# Side-chain changes in a nanobody directed at TsaE

This site on TsaE, a bacterial protein of tRNA threonylcarbamoyladenosine biosynthesis, posed a problem of mixed chemistry. Leucine, proline and phenylalanine side chains lay beside several aspartates, so a binder had to cover nonpolar surface while leaving charged groups solvated or paired.

Target sequence: MSSITSTSAEETVAHGQTVAATLRRGDVLALSGELGAGKTHFVKGLAAGLGAPVSVTSPTFTLIHEYAGGRLPLYHFDFYRLDDADAALRIGLDEYLFGDGVCVIEWAEKFPALLPPHTRWLRFTHRDDGARVIEESPAP

Starting nanobody: QVQLQESGGGLVQAGGSLRLSCVASGRTISNYSTVWFRQAPGKERKFVAAIADDVTDYAESVKGRFTISRDNAKNTVHLQMNSLKPEDTAVYYCHSLNFGERRAYWGKGTQVTVSS

Predicted structure:
């Protein structure tokens, strides 16, 4: 429940690796914040920290990417292009939330009432000096 | 086995109000995400509103008119529907996502009919 300041994509990836060590089956990470604030770099860190032997890419257009092969399956969502909660449920959000891995959701603040109460919320902020701040926060 | 029961539907004239209730038997609803959906005849089911703890979401078509709320003491979620329009006519379903059990539940639905 802390805040860190990142000055590079590499530092953001490293923080994702640190958070990955804390993940358990059924965990949900909700990432909020502006475009370009480092959310996808953080997910690269999560996947690396879980030991997944895959490349992480943004699922903005594909909506869901699944990364297998590590300590836990990682299910990577992006809500940016979803118009309503119906769309999230139609792509099977509940099936993944009830599944055997970890869900990480970019733009999760669009539909917060669909997420479990144990969801960890991380807010990504881009400062004027170019640094990025990543902090745990309450649900929006 | 959890059962969800909707109530409060009925016939109302445009501009009127109804209050729907969703009651869960056997489990506290306060630890669930509860979603109201509606389905008009021959149409796909559509999201209306959701509540989890103190967090709420609404479909754009109902914002400002509908209010979702939770009464933990009665294990009930309510949907207050004001300024009703004929296009709100549908069967309204309560849907619960129980994250502890990792299960979802559906109610049987309650009919809302709004006459012009």
């Amino acid at each position: 429940m802390s805040s860190i300041t990142s000055t590079s994509a590499e530092e953001t990836v490293a923080h994702g690796q640190t958070v990955a060590a804390t993940l358990r089956r059924g965990d949900v990470l909700a990432l909020s914040g502006e475009l370009g604030a480092g959310k996808t770099h953080f997910v690269k860190g999560l996947a690396a920290g879980l030991g997944a032997p895959v490349s992480v890419t943004s699922p903005t257009f594909t909506l869901i990417h699944e990364y297998a092969g590590g300590r836990l399956p990682l299910y990577h969502f992006d809500f940016y292009r979803l118009d309503d909660a119906d769309a999230a449920l139609r792509i099977g959000l509940d099936e993944y939330l009830f599944g055997d891995g970890v869900c990480v959701i970019e733009w999760a603040e669009k539909f917060p009432a669909l997420l479990p109460p144990h969801t960890r919320w991380l807010r990504f902020t881009h400062r004027d000096d170019g640094a990025r701040v990543i902090e745990e926060s309450p649900a929006p | 086995q959890v059962q969800l029961q909707e109530s409060g539907g009925g016939l109302v004239q445009a501009g009127g109000s109804l209050r729907l209730s969703c009651v869960a038997s056997g489990r506290t609803i306060s630890n669930y995400s509860t979603v109201w959906f509606r389905q008009a005849p021959g149409k796909e089911r559509k999201f209306v509103a959701a509540i989890a703890d103190d967090v709420t979401d609404y479909a754009e078509s109902v914002k400002g008119r509908f209010t979702i709320s939770r009464d933990n003491a009665k294990n009930t979620v309510h949907l207050q529907m004001n300024s009703l329009k004929p296009e709100d006519t549908a069967v309204y379903y309560c849907h619960s996502l129980n994250f502890g059990e990792r299960r979802a539940y559906w109610g049987k639905g309650t009919q809302v009919t709004v006459s012009s």

All structures and outcomes reported here were computed predictions, unverified by experiment. Residues were numbered sequentially along each chain, without an antibody numbering scheme. Each variant carried changes in the binder and was compared with the parent sequence, the best design up to that point.

## p.Arg103Gly + p.Ala104Gly

In this variant, the binder's predicted hold on the target was weaker, and the starting sequence was kept. Both original CDR3 residues had only grazed target Phe98, and the variant could not be placed reliably. Such marginal contacts did not explain the loss, although adjacent glycines may have made the loop too flexible.

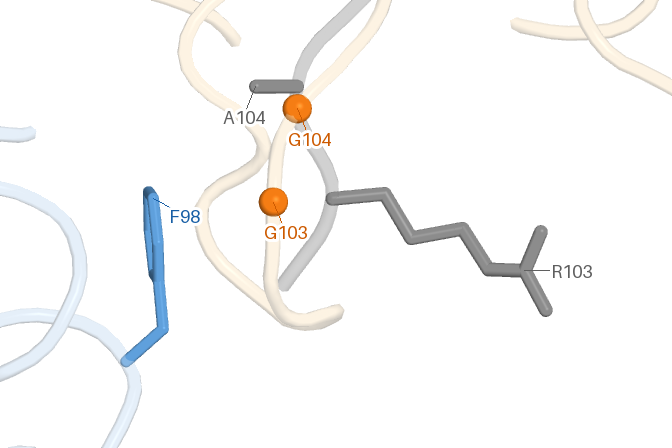
The p.Arg103Gly + p.Ala104Gly changes near target Phe98, with old side chains gray, new ones orange and target residues blue. Here and below, any dashes link polar atoms that lie close in one sampled model; the description keeps to bonds found in a majority of the models.

## p.Asn98Asp + p.Phe99Trp

Introducing these changes raised predicted binding greatly, giving a new parent sequence. Binder Phe99 had rested against target Leu97, Phe98, Leu115, Pro116 and Pro117, and tryptophan met all but Leu115. Binder residue 98 stayed peripheral. At target Ala113, binder Ala50 gained a contact while binder Ser33 lost its hydrogen bond. The broader indole may have covered the nonpolar patch better, but neither change was tested alone.

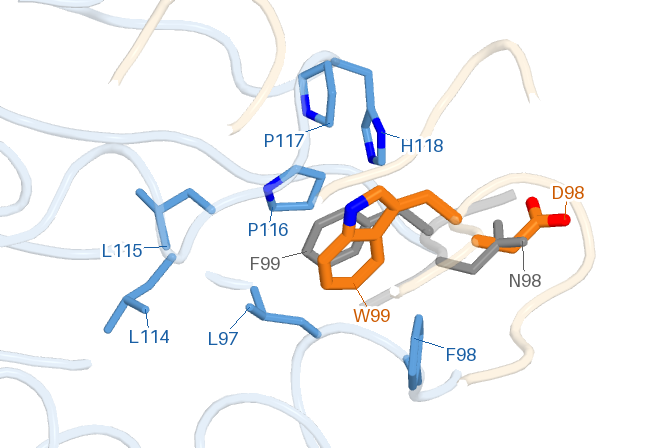
The p.Asn98Asp + p.Phe99Trp changes with target Leu97, Phe98 and Leu114 through His118.

## p.Ser33Thr + p.Asp54Glu

This variant's modelled engagement with the target faded sharply, and it was discarded. In CDR1, Ser33 had brushed target Leu115 and Pro117, whereas threonine hydrogen-bonded to the backbone of target Ala113. CDR2 residue 54 made no lasting contact in either form. Binder Trp99 gained target Leu115, but binder Ala50 and Asp53 lost target Ala113 and Pro117, respectively. The lost packing may have outweighed the new bond.

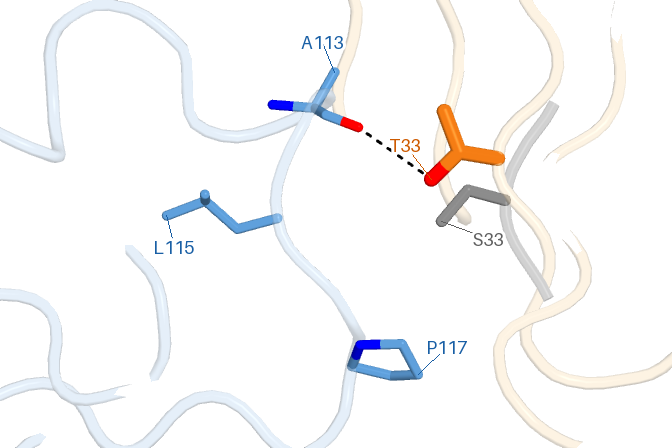
The p.Ser33Thr change with target Ala113, Leu115 and Pro117.

## p.Val55Ile + p.Ala104Thr

Taken as a pair, these changes appeared to disfavor binding in the model and were dropped. In CDR2, Ile55 kept valine's contacts with target Pro112 and Ala113 and also reached target Ala139. Binder Thr104 lay against target Phe98, where alanine had made no consistent contact. The added contacts left the decline unexplained.

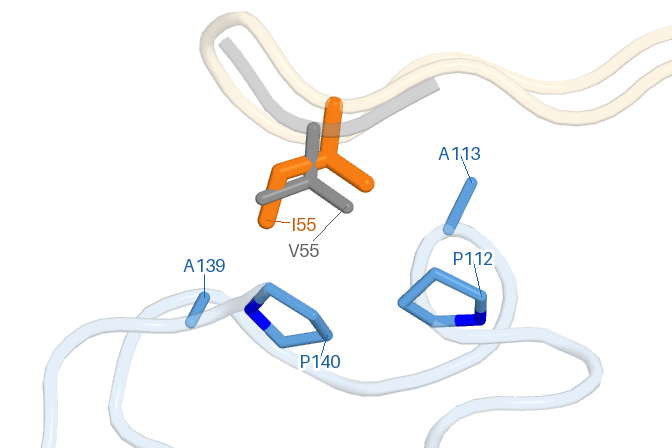
The p.Val55Ile change with target Pro112, Ala113, Ala139 and Pro140.

## p.Ala52Leu + p.Asp57Tyr

In this CDR2 variant, the predicted hold was stronger, and both changes were carried forward. Binder residue 52 moved from target Ala113 to Pro117. Binder Asp57 had contacted target Phe111 through Ala113 and hydrogen-bonded to the Ala113 backbone, while tyrosine simply packed against Pro112 and Ala113.

The binder also shifted. Its framework Phe37 gained target Ala85 and Asp86, and its Arg45 reached that same aspartate. Binder Lys46 left the like-charged target Arg90, although binder Phe47 lost a backbone hydrogen bond to target Asp86 and binder Ala50 lost target Ala113. Leucine and tyrosine suit the nonpolar faces of prolines, but the repositioning may also have contributed.

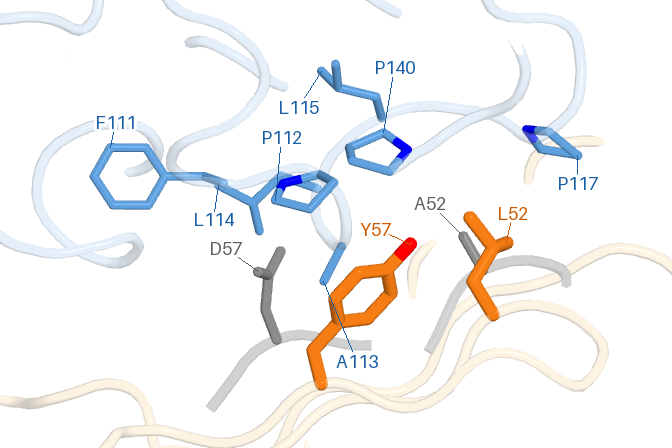
The p.Ala52Leu + p.Asp57Tyr changes with target Phe111 through Leu115, Pro117 and Pro140.

## p.Asn31Glu + p.Arg103Pro

Introducing this pair lowered predicted binding greatly, so the parent sequence stood. Binder Asn31 in CDR1 and Arg103 in CDR3 had only skimmed target Pro117 and Phe98, respectively, and the variant had no dependable placement. Proline may have distorted CDR3, or the added negative charge may have been unwelcome, but the contacts could not settle this.

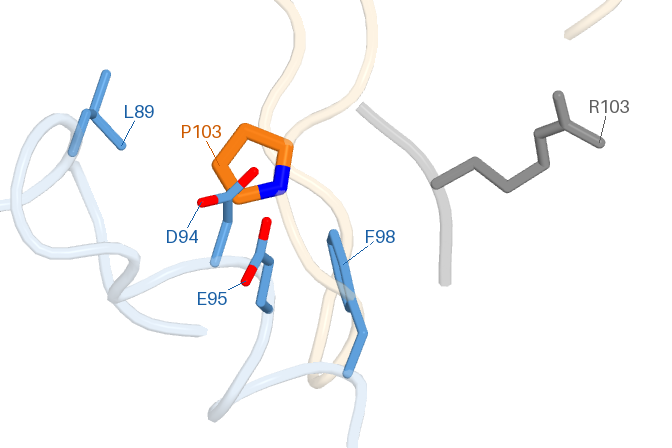
The p.Arg103Pro change, laid onto the earlier design's pose, with target Leu89, Asp94, Glu95 and Phe98.

## p.Leu97Met + p.Ala104Ser

This CDR3 variant's computed engagement intensified, and it became the parent sequence. Binder Met97 touched target Phe98 and Leu114, as leucine had. Binder Ala104 had scarcely reached target Asp94 and Phe98, whereas serine hydrogen-bonded to the former and packed against the latter. Binder His95 also gained target Leu89. A small hydroxyl group plausibly suited this border between a carboxylate and a ring, though its effect was not isolated.

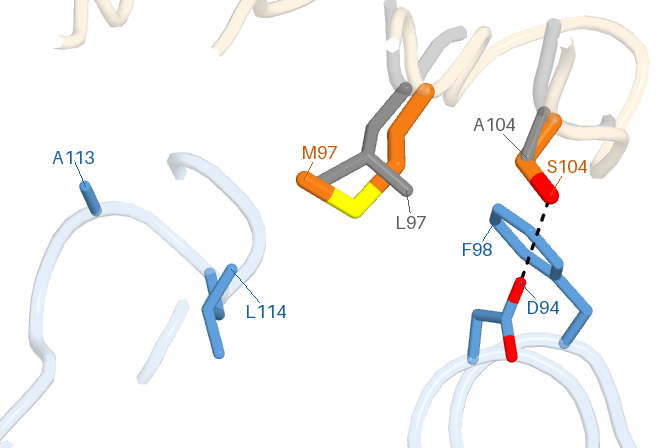
The p.Leu97Met + p.Ala104Ser changes with target Asp94, Phe98, Ala113 and Leu114.

## p.Tyr57His + p.Arg102Ile

Taken together, these changes were predicted to disfavor binding strongly and were rejected. Binder Tyr57 had covered target Pro112 and Ala113. In CDR3, Arg102 had lain against target Phe98 and hydrogen-bonded to the target backbone from Leu97 to Gly99. Isoleucine's side chain cannot form such bonds, but no reliable binding geometry emerged to show which change mattered.

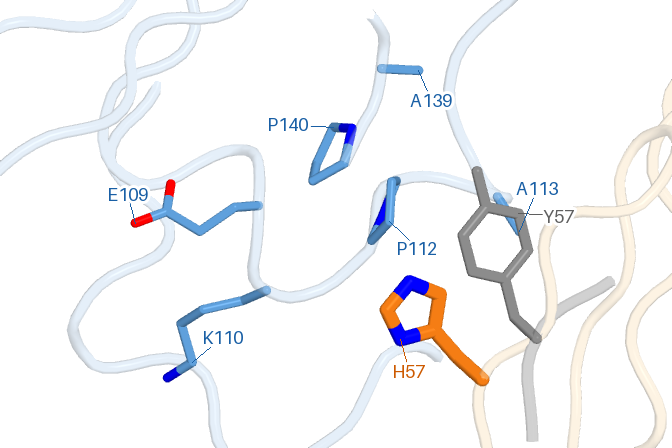
The p.Tyr57His change with target Glu109, Lys110, Pro112 and Ala113.

## p.Tyr57Gln + p.Arg102Lys

In this variant, the modelled hold was weaker, and the parent sequence was retained. Binder Gln57 exchanged tyrosine's packing against target Pro112 and Ala113 for a hydrogen bond to the backbone of target Lys110. Binder Lys102 stayed against target Phe98 without arginine's hydrogen bonds, and binder Lys46 lost target Asp84. The new polar contact may have been a poor substitute for the ring.

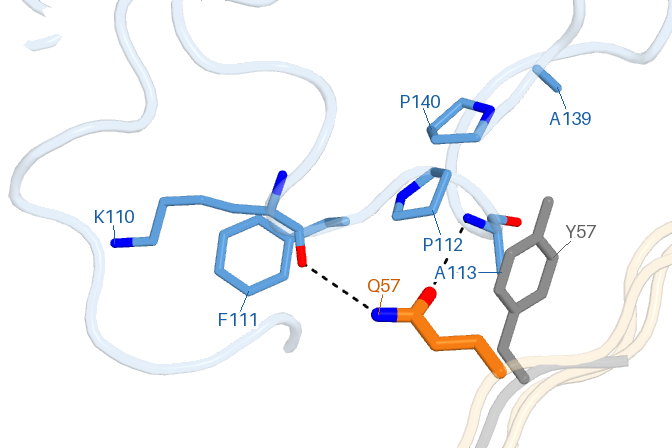
The p.Tyr57Gln change with target Lys110 through Ala113.

## p.Tyr57His + p.Ser104Ala

Introducing these changes lowered expected binding steeply, and neither was kept. Binder His57 left target Pro112 and Ala113 to touch target Phe111 and hydrogen-bond to the backbone of target Lys110. Binder Ala104 lacked serine's bond to target Asp94 and only brushed target Phe98. Elsewhere, binder Ser33 regained its bond to target Ala113, binder Glu44 moved away from target Asp83, and binder Lys46 lost target Asp84. The losses at either changed position could have driven the decline.

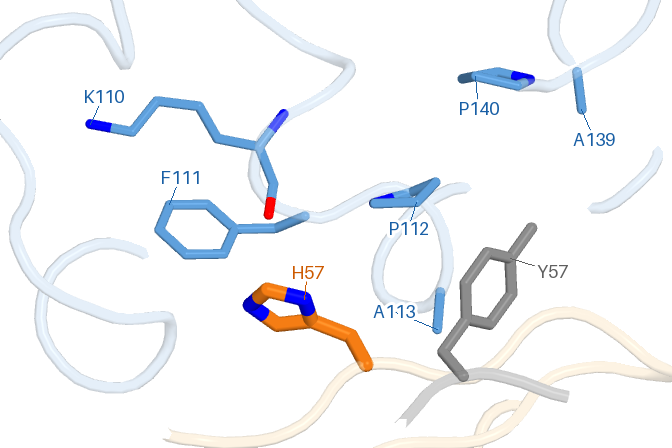
The p.Tyr57His change with target Lys110 through Ala113, Ala139 and Pro140.

## p.Trp99Phe + p.Ser104Asn

This variant's predicted engagement faded, and it was set aside. Binder Phe99 kept tryptophan's contacts except target Leu97, while binder Asn104 still bonded to target Asp94 but lost target Phe98. Binder Ser33 bonded to the backbone of target Ala113, and binder Glu44 left target Asp83 for a salt bridge with target Arg90. These polar gains apparently did not offset the reduced nonpolar coverage.

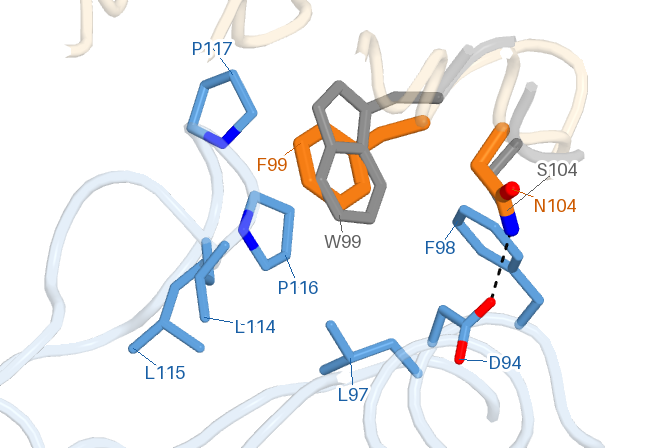
The p.Trp99Phe + p.Ser104Asn changes with target Asp94, Leu97, Phe98 and Leu114 through Pro117.

## p.Met97Leu + p.Arg102Met

Taken jointly, these changes appeared roughly binding-neutral in the model, and the parent sequence stayed. Binder Leu97 preserved methionine's contacts with target Phe98 and Leu114. Binder Met102 lost arginine's hydrogen bonds to the target backbone but still lay against target Phe98. Those bonds therefore seemed dispensable, unless the two changes offset each other.

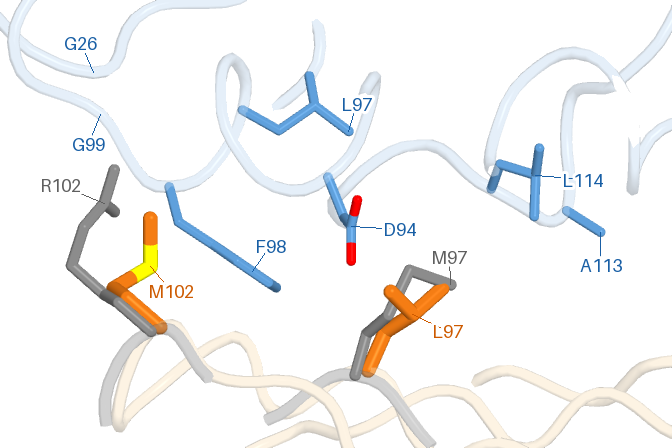
The p.Met97Leu + p.Arg102Met changes with target Leu97, Phe98, Gly99 and Leu114.

## p.Tyr57Glu + p.Asp98Ile

In this variant, the computed hold was weaker, and the changes were dropped. Binder Glu57 kept target Pro112 but replaced packing against target Ala113 with a hydrogen bond to its backbone. Binder residue 98 still only grazed target Phe98, and binder Glu44 drew away from target Asp83. Loss of the tyrosine ring was again a plausible cause.

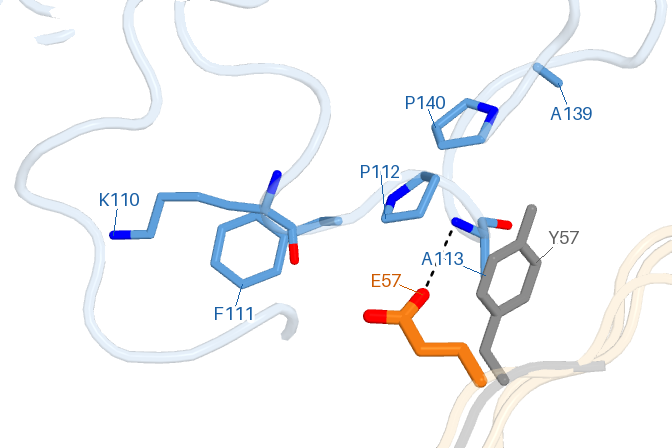
The p.Tyr57Glu change with target Lys110 through Ala113.

## p.Asp53Asn + p.Arg103Gly

Introducing this pair left predicted binding essentially intact, and the parent sequence was unchanged. Before and after, binder residues 53 and 103 made only glancing contact with target Pro117 and Phe98, respectively. Glycine was thus tolerated at 103 here, suggesting that the earlier double-glycine loss involved position 104 or the different sequence background.

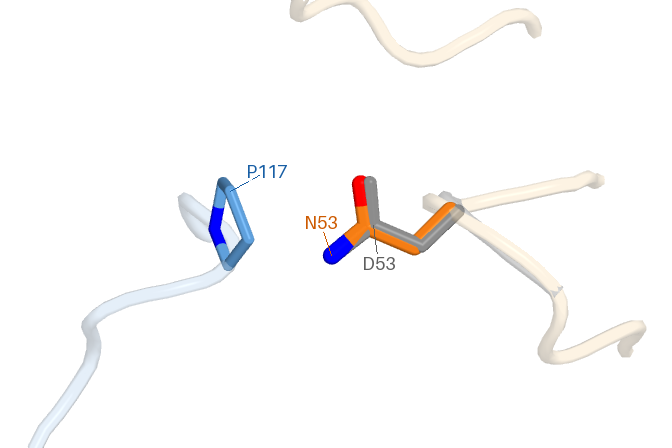
The p.Asp53Asn change beside target Pro117.

## p.Tyr57Lys + p.Asp98Thr

This variant's modelled engagement faded sharply, and it was not adopted. Binder Lys57 retained target Pro112 but lost target Ala113. Binder residue 98 remained at the margin of target Phe98, while binder Ser104 added packing against target Asp94. A flexible, charged chain probably covered the proline and alanine less well than tyrosine had.

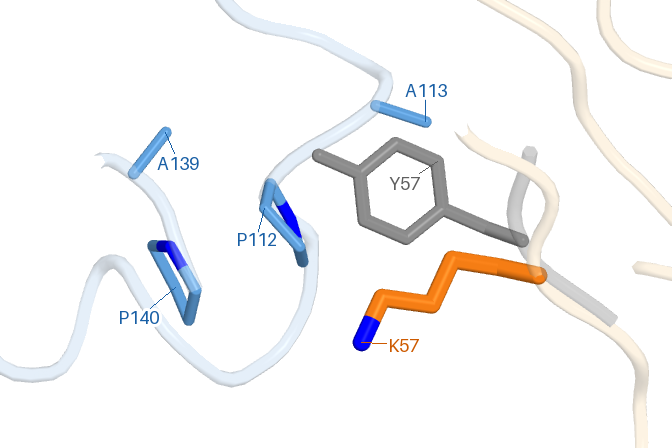
The p.Tyr57Lys change with target Pro112, Ala113, Ala139 and Pro140.

## The resulting design and the target's preferences

The best design overall carried p.Ala52Leu + p.Asp57Tyr + p.Leu97Met + p.Asn98Asp + p.Phe99Trp + p.Ala104Ser. It was predicted to bind far better than the starting nanobody, with a confidently modelled interface.

Final sequence: QVQLQESGGGLVQAGGSLRLSCVASGRTISNYSTVWFRQAPGKERKFVAAILDDVTYYAESVKGRFTISRDNAKNTVHLQMNSLKPEDTAVYYCHSMDWGERRSYWGKGTQVTVSS

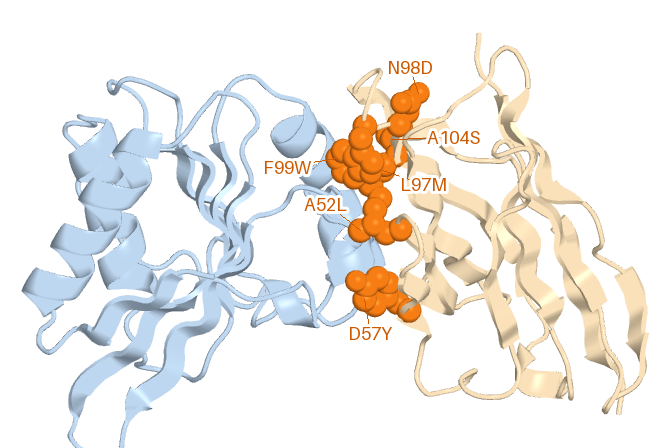
The whole final complex, with the target pale blue, the binder pale orange and side chains differing from the start as orange spheres.

The predictions favored nonpolar coverage of target Phe98 and the target loop region from Pro112 to Pro117. In the binder, this meant tryptophan at 99, tyrosine at 57, leucine at 52, methionine or leucine at 97, and a long chain such as arginine or methionine at 102. At binder position 104 they favored serine, which both bonded to target Asp94 and met target Phe98. Framework Phe37, Phe47 and Trp106 covered the target helix around Ala85 and Leu89, and binder Arg45 formed a salt bridge with target Asp86.

Because the changes came in pairs, these individual preferences remained inferences. The predictions argued against replacing binder Tyr57 with histidine, glutamine, glutamate or lysine, against proline at 103 or paired glycines at 103 and 104, and against giving up nonpolar packing to gain a hydrogen bond.